The starting design is an 87-residue helical minibinder, modelled against a bacterial ABM domain-containing protein. Its first helix lies across the target's helices and reaches a neighbouring strand, while its second helix and the following loop rest beside two target lysines.

Target sequence: MVVLVAHAHIKPESLPAYLELATAMLAPSQAEEPCITYEFFQHPTDPNHIVFVEEWTTRAGLQDHFEMPHFKEFVKATAALVESSNIRIYEVAGHEDL

Starting design: GPVFSPTALANAAQMIALILLRPVFERSLAEGRRQGKSGKAPLPREELREFARAGLERLKDDFAEFGDYLPELTELIADEFQAYVSN

Here is the predicted structure of the unmutated complex.
């Protein structure tokens, strides 16, 4: 299993457009077979700070997501809306729900 | 066509390099090791540029809107690969 955490800092004027595009990613990404979790959240005191939290069954499954047309369209559509971003992928040995 | 700021091109380059092209780049590093040229040493800039160029050519239809920016995008992607192998 892999966990992906992506931070994006959005241009203030672009936030509504970005949120619309990010919301449109939810259904097609969650429909992908290797997808366990696909969510994003807005920082409570910085509305231009968006965080994606994703869980995928395998690193190969995550790579399949990156090859999807909806992901490539998202990259293209948001390139002009973002000030900066960073992505971290965690390869995890296991997890437990409390 | 569309006008892309330097920031927009840098953001696109980061995503293309590290998300879309990373597996191809890593396979090319493995093939380079069979030739005995680059064990742990930094890759020459021209090799990084060639990885970027080849990868972007595969994705050209997906990112056709970048048009005349494709050469600049190639250099920015090579910058991302250089930073990746240096860290």
């Amino acid at each position: 299993m892999v966990v992906l955490v992506a931070h994006a800092h959005i241009k203030p004027e672009s936030l509504p457009a970005y949120l619309e595009l990010a919301t449109a990613m939810l259904a097609p990404s969650q429909a992908e077979e290797p997808c366990i979790t696909y969510e994003f959240f807005q920082h409570p005191t910085d509305p231009n700070h968006i965080v994606f939290v994703e869980e995928w069954t395998t690193r190969a499954g995550l790579q399949d997501h990156f090859e999807m047309p909806h992901f490539k369209e998202f990259v293209k559509a948001t390139a002009a809306l973002v000030e900066s971003s960073n992505i971290r992928i965690y390869e995890v040995a296991g997890h437990e729900d409390l | 066509g569309p006008v892309f700021s330097p920031t927009a091109l840098a953001n696109a380059a980061q995503m293309i390099a590290l998300i879309l092209l990373r597996p191809v780049f890593e396979r090319s590093l493995a093939e380079g090791r069979r030739q005995g040229k680059s064990g742990k040493a930094p890759l020459p800039r021209e090799e990084l540029r060639e990885f970027a160029r080849a990868g972007l050519e595969r994705l050209k239809d997906d990112f056709a809107e970048f048009g005349d920016y494709l050469p600049e995008l190639t250099e920015l992607i090579a910058d991302e690969f250089q930073a990746y192998v240096s860290n």

Along the first helix, the binder's Met15, Ile19 and Leu20 meet a hydrophobic patch made of the target's Phe66, Phe71, Val75 and Ile87. Farther along the binder, Asp62, Phe63 and Glu65 touch the target's Lys72, Val75 and Lys76. Every structure and outcome here is computed, and no affinity has been measured.

## Position 70

Q: The binder's Leu70, in the third helix, makes no lasting contact with the target. What does L70R do?

A: It is expected to help, and this candidate becomes the working design. Arg70 makes no lasting contact either, although the binder's Phe63 now packs against the target's Lys72. Any benefit is probably indirect, and the contacts leave its cause unclear.

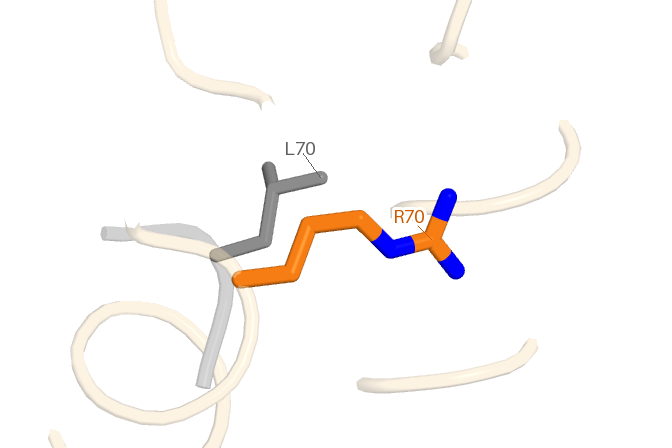
L70R, with the old side chain gray and the new one orange; target residues, blue in these close-ups, are too distant to appear. Only one of the repeated predictions is pictured each time, with dashes for its possible hydrogen bonds; some don't hold up in repeat predictions, and the text doesn't count them.

## Positions 62 and 65

Q: The binder's Asp62, in the second helix, forms a salt bridge with the target's Lys72 and a backbone hydrogen bond to Lys76. Glu65, in the binder's loop, bridges to that same Lys76. How do D62Q and E65K fare together?

A: Predicted binding is much weaker, and the candidate has no reliable placement on the target. Removing two acids and adding a positive charge probably suits the lysines poorly, but neither change can be singled out.

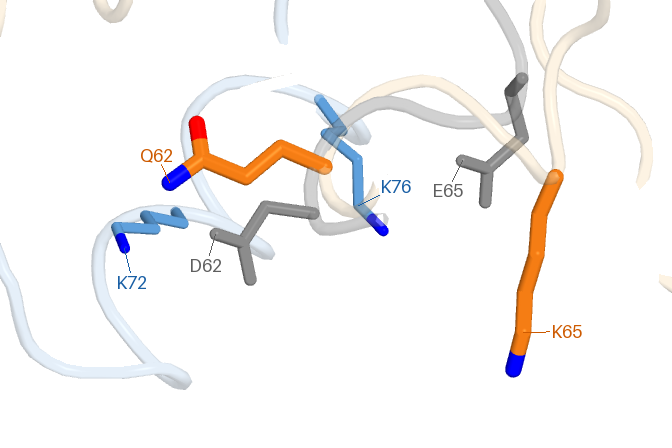
D62Q and E65K, overlaid on the earlier pose, with the target's Lys72 and Lys76.

## Position 62

Q: What about D62G alone, which removes the binder side chain that packs and pairs with the target's Lys72?

A: The candidate comes out far behind in the prediction. Gly62 keeps the backbone hydrogen bond to the target's Lys76 but loses Lys72, and the binder's Glu65 stops packing on Lys76. The lost salt bridge is a likely cause, and glycine may also loosen the helix.

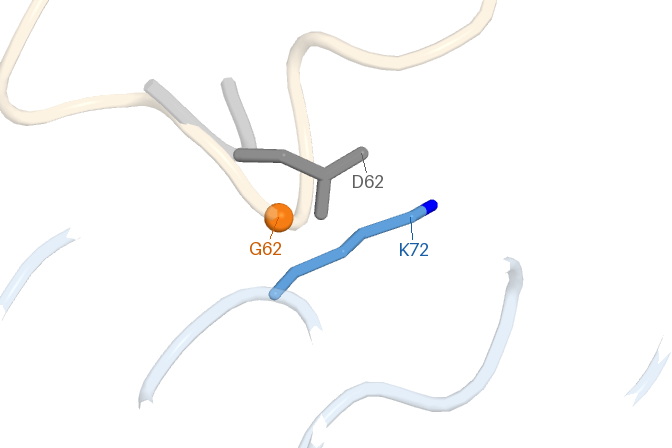
D62G beside the target's Lys72.

## Positions 8 and 65

Q: The binder's Ala8, in the first helix, sits against the target's Ala79 and Ala80, while its Glu65 pairs with the target's Lys76. What follows from A8M with E65A?

A: The pair is expected to hurt badly, and no dependable pose emerges. Methionine may crowd a close fit, and alanine cannot form a salt bridge. Either or both could be responsible.

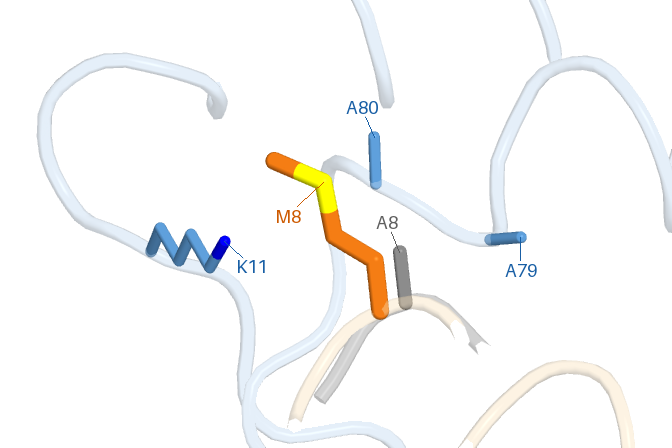
A8M with the target's Lys11, Ala79 and Ala80.

## Position 65

Q: The binder's Glu65 both packs and forms a salt bridge with the target's Lys76. How does the neutral replacement E65N compare?

A: Predicted binding is weaker. Asn65 still packs against the lysine, and the binder's Leu20 gains contact with the target's Phe71, but the salt bridge is gone. That suggests the negative charge contributes something beyond packing.

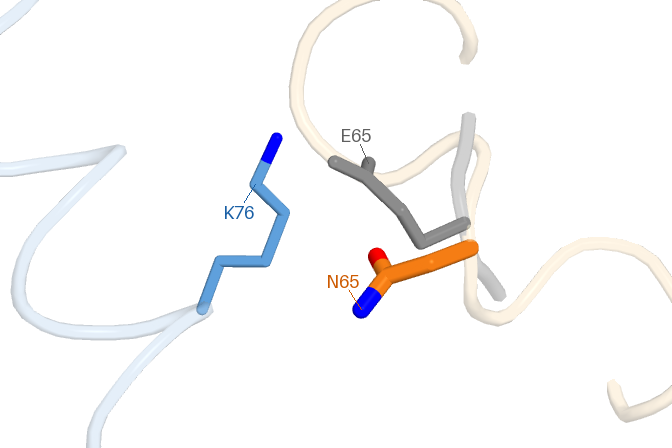
E65N next to the target's Lys76.

## An aromatic at 62

Q: D62Y puts a ring where the binder's aspartate pairs with the target's Lys72. What is the result?

A: This candidate comes out behind in the prediction. Tyr62 packs against the target's Pro69 and Lys72 and keeps the backbone bond to Lys76. The salt bridge disappears, as does the contact between the binder's Phe63 and Lys72. Extra surface apparently cannot replace what aspartate supplies.

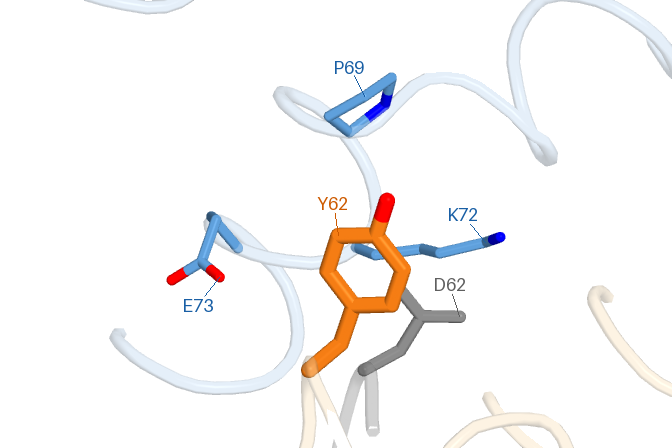
D62Y with the target's Pro69, Lys72 and Glu73.

## Positions 8 and 11

Q: The binder's Ala8 touches the target's Ala79 and Ala80, and its Asn11 hydrogen-bonds to the target backbone at Ala79 and Val82. What happens with A8Y and N11H?

A: Predicted binding is far weaker, with no trustworthy pose. Two rings may be too bulky so close to the target's backbone, and histidine may not reproduce asparagine's hydrogen bonds. Their separate effects are unknown.

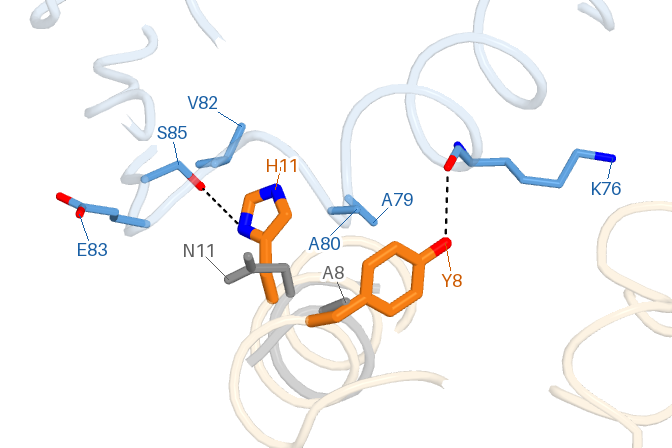
A8Y and N11H with the target's Lys76, Ala79, Ala80, Val82, Glu83 and Ser85.

## Positions 58 and 62

Q: In the binder's second helix, Arg58 forms a salt bridge with the target's Glu67, and Asp62 forms one with the target's Lys72. How do R58N and D62E perform?

A: Together they are expected to hurt. Glu62 keeps the aspartate's contacts, while Asn58 has no persistent partner. The lost bridge to Glu67 is a plausible explanation, though the longer acid could also fit less well.

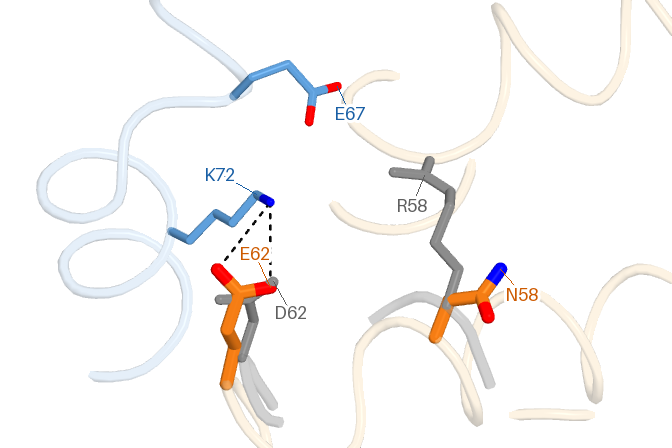
R58N and D62E with the target's Glu67 and Lys72.

## Positions 66 and 82

Q: The binder's Phe66, in the loop, packs against the target's Lys76, while the binder's Gln82, in the third helix, has no regular contact. What do F66Y and Q82E bring?

A: The candidate comes out far ahead in the prediction, and both changes enter the working design. Tyr66 only grazes the target's Lys76 and Ala79, and Glu82 still has no partner.

The gains appear along the binder's first helix, where Asn11 packs on the target's Val82 and Gln14 hydrogen-bonds to the backbone and side chain of the target's Ser85. The binder's Ile19 and Leu20 lose contact with the target's Ile87 and Phe66, respectively. The helix may be seated better, but neither change can take individual credit.

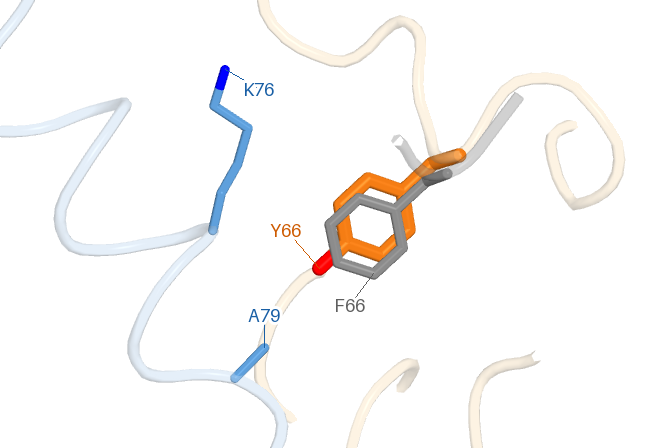
F66Y near the target's Lys76 and Ala79.

## Position 22

Q: The binder's Arg22, in the first helix, packs against the target's Gln63. What does R22Q do?

A: Predicted binding is about the same, so arginine stays. Gln22 makes the same contact, suggesting that this packing does not need a positive charge.

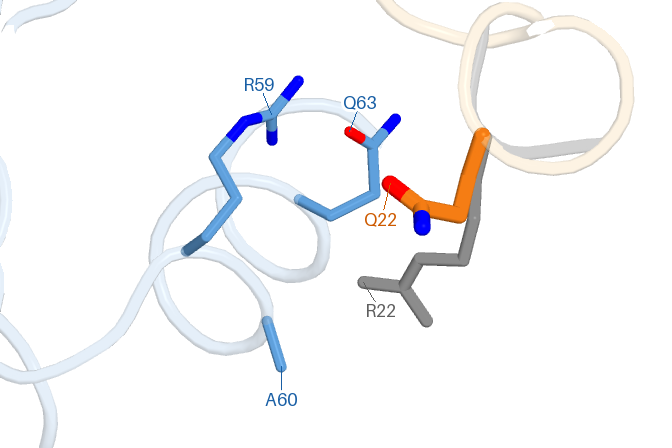
R22Q with the target's Arg59, Ala60 and Gln63.

## Position 25

Q: The binder's Phe25, also in the first helix, has no consistent target contact. How does F25R fare?

A: Predicted binding is stronger, and Arg25 joins the working design. It forms a salt bridge with the target's Glu91 and packs against the target's Arg59, despite their like charges. The binder's Arg22 also gains a bridge to the target's Asp64, while its Arg58 loses the one to Glu67.

The binder's Met15 and Ile19 shift too, leaving the target's Ile87 and Phe66 for Phe71 and Lys72. The new charge pairs probably outweigh the repulsion and the lost contacts.

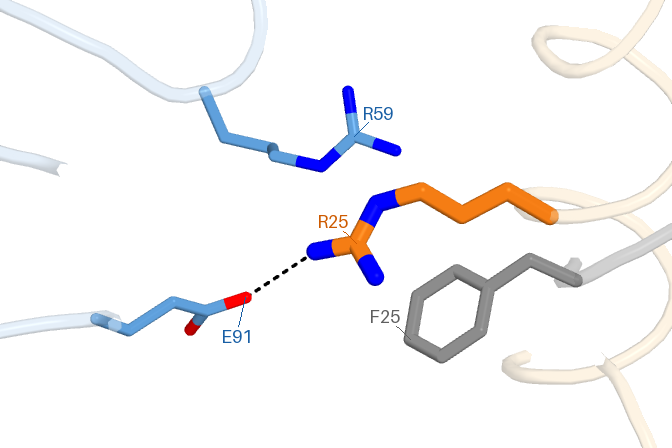
F25R with the target's Arg59 and Glu91.

## Returning to 62 and 65

Q: The binder's Asp62 still pairs with the target's Lys72, while its Glu65 now simply packs on the target's Lys76. What comes of D62G with E65Y?

A: The combination is expected to hurt. Tyr65 packs on Lys76 and hydrogen-bonds to its backbone, but Gly62 keeps only its own backbone bond to that lysine. Losing Lys72 is the likely cost, consistent with D62G alone.

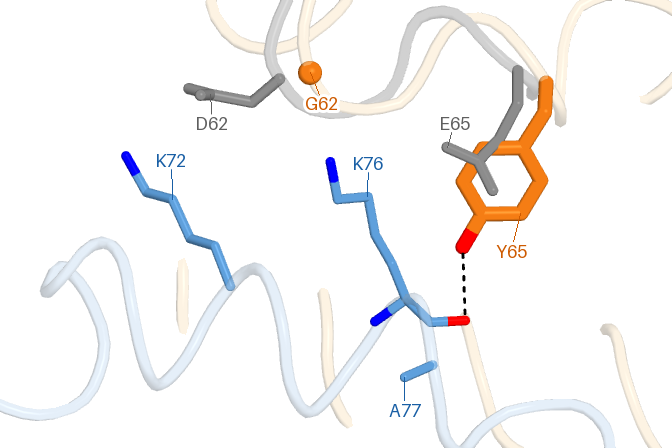
D62G and E65Y with the target's Lys72, Lys76 and Ala77.

## Positions 8 and 14

Q: The binder's Ala8 rests on the target's Ala80, and its Gln14 hydrogen-bonds twice to the target's Ser85. What about A8V with Q14E?

A: The prediction is essentially level, and neither change is kept. Val8 touches both Ala79 and Ala80, while Glu14 holds only the bond to the serine's side chain. Both may be tolerated, or a gain may offset a loss.

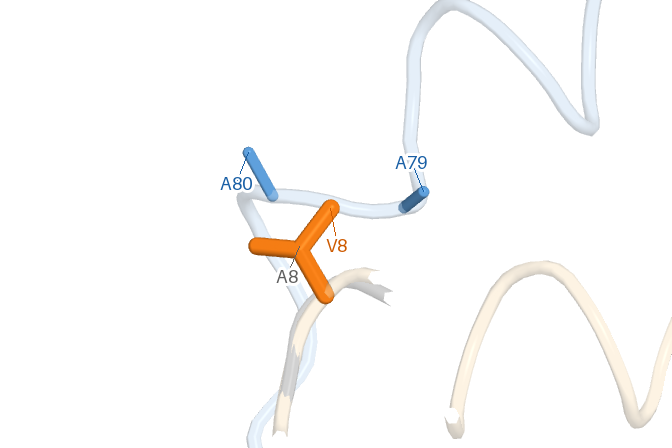
A8V against the target's Ala79 and Ala80.

## An acid at 25

Q: The binder's Arg25 lies against the target's Arg59 and pairs with the target's Glu91. What does reversing its charge with R25E do?

A: Predicted binding is weaker. Glu25 forms no stable contact, even with Arg59, although the binder's Met15 regains the target's Ile87. Together with the phenylalanine comparison, this suggests that reaching Glu91 matters more than avoiding Arg59.

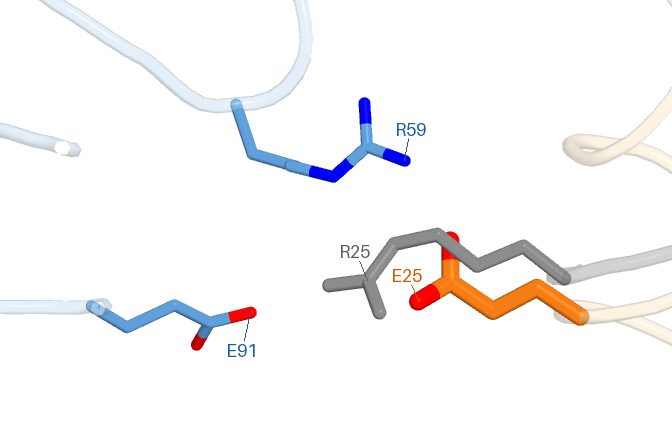
R25E with the target's Arg59 and Glu91.

## Position 18

Q: In the binder's first helix, Leu18 packs on the target's Phe66 and makes a backbone hydrogen bond to the target's Gln63. How does L18N compare?

A: It makes little difference to predicted binding, and leucine stays. Asn18 preserves both contacts, though the binder's Gln14 loses its bond to the side chain of the target's Ser85. A hydrophobic residue seems optional here.

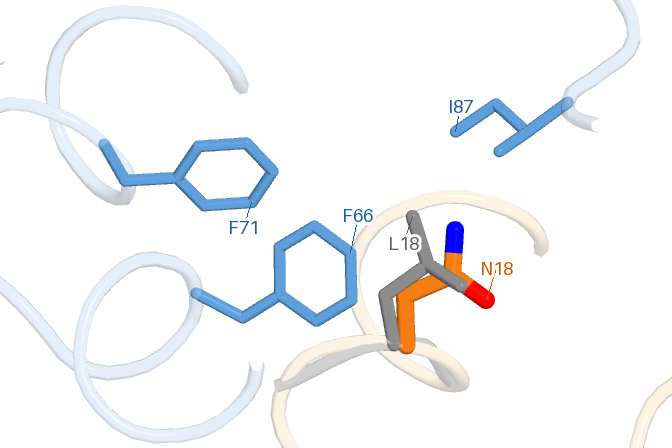
L18N with the target's Phe66, Phe71 and Ile87.

## Position 16

Q: The binder's Ile16, in the first helix, just brushes the target's Val75. What is the effect of I16L?

A: The two designs are about even in the prediction, so isoleucine remains. Leu16 has no sustained contact, and the original touch was probably too light to matter.

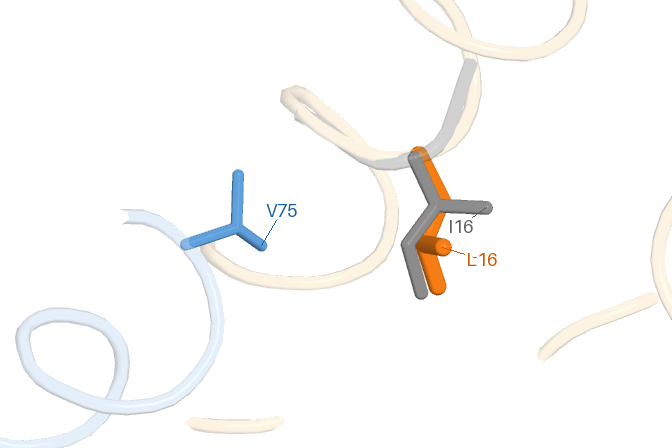
I16L near the target's Val75.

## Positions 19 and 63

Q: The binder's Ile19 packs on the target's Phe71 and Lys72, and the binder's Phe63 covers the target's Lys72, Val75 and Lys76. What happens with I19W and F63I?

A: This candidate falls far behind in the prediction. Trp19 touches the target's Phe66, Phe71, Lys72 and Val75 and adds hydrogen bonds involving Gln63 and Phe66, but Ile63 makes no reliable contact. Losing the phenylalanine's packing could be costly, or tryptophan could be forcing the surfaces apart. The paired changes leave that unresolved.

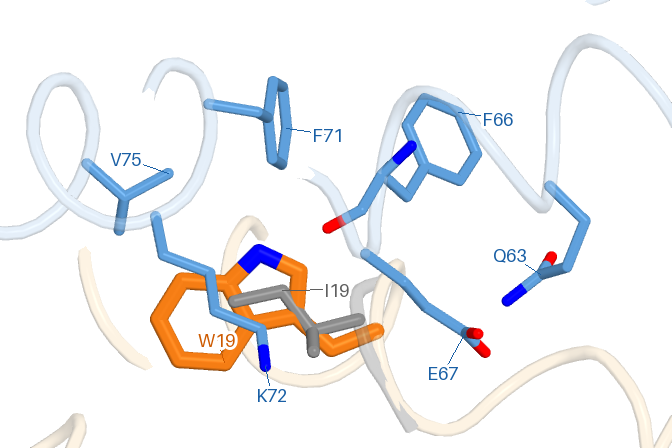
I19W with the target's Gln63, Phe66, Glu67, Phe71, Lys72 and Val75.

## Position 21

Q: The binder's Leu21, in the first helix, lightly touches the target's Arg59 and Gln63. What does L21Q do?

A: Predicted binding hardly moves, and the change is not kept. Gln21 hydrogen-bonds to Arg59, but a bond at the interface's edge may offer little over bonding with water.

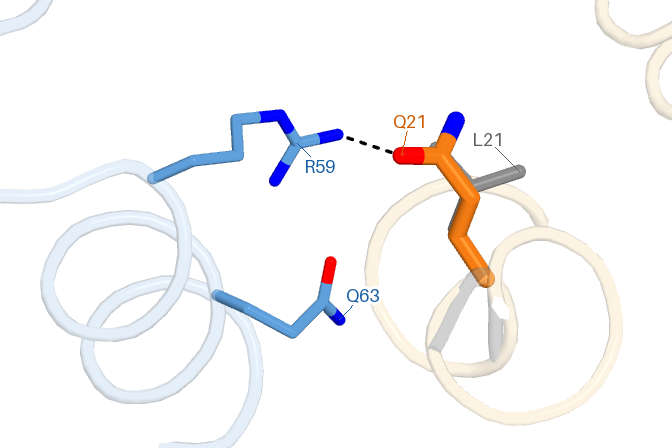
L21Q with the target's Arg59 and Gln63.

## What the predictions favor

The best design overall carries F25R, F66Y, L70R and Q82E. Its modelled interface is confident, and its predicted binding is much stronger than that of the starting design.

Final design: GPVFSPTALANAAQMIALILLRPVRERSLAEGRRQGKSGKAPLPREELREFARAGLERLKDDFAEYGDYRPELTELIADEFEAYVSN

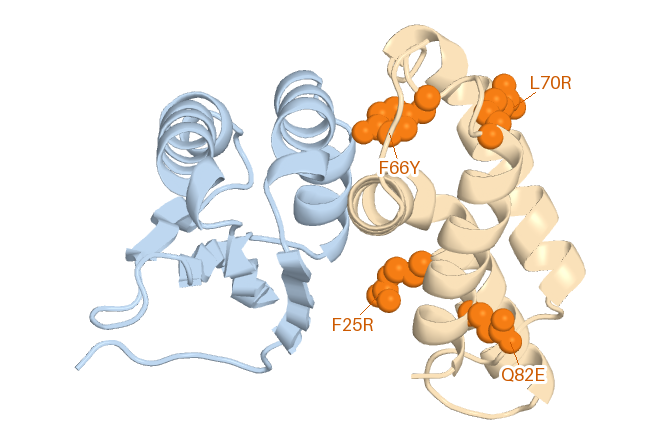
The whole final complex, with the target pale blue, the binder pale orange and the changed side chains as orange spheres.

The predictions favor acids facing the target's Lys72 and Lys76, especially aspartate at binder position 62, with glutamate at 65. They also favor arginine at binder position 25, within reach of the target's Glu91. The binder's Arg22 ends up pairing with the target's Asp64 and Glu67, although glutamine did as well before those bridges formed.

The hydrophobic centre uses the binder's Met15, Ile19 and Phe63 against the target's Phe71, Val75 and the stems of the two lysines. Beside it, a small residue at binder position 8 fits against the target's Ala80, while the binder's Asn11 and Gln14 hydrogen-bond to the target backbone at Ala79, Val82 and Ser85. The binder's Arg70 and its Tyr66 and Glu82 pair are worth keeping, though their predicted benefits appear indirect. Binder positions 16, 18 and 21 tolerate the alternatives tried.

The predictions argue against removing the acids at binder positions 62 and 65 or putting one at 25. On the less certain evidence of paired changes, they also discourage bulky residues at 8 and 11, and enlarging Ile19 while giving up the ring of Phe63.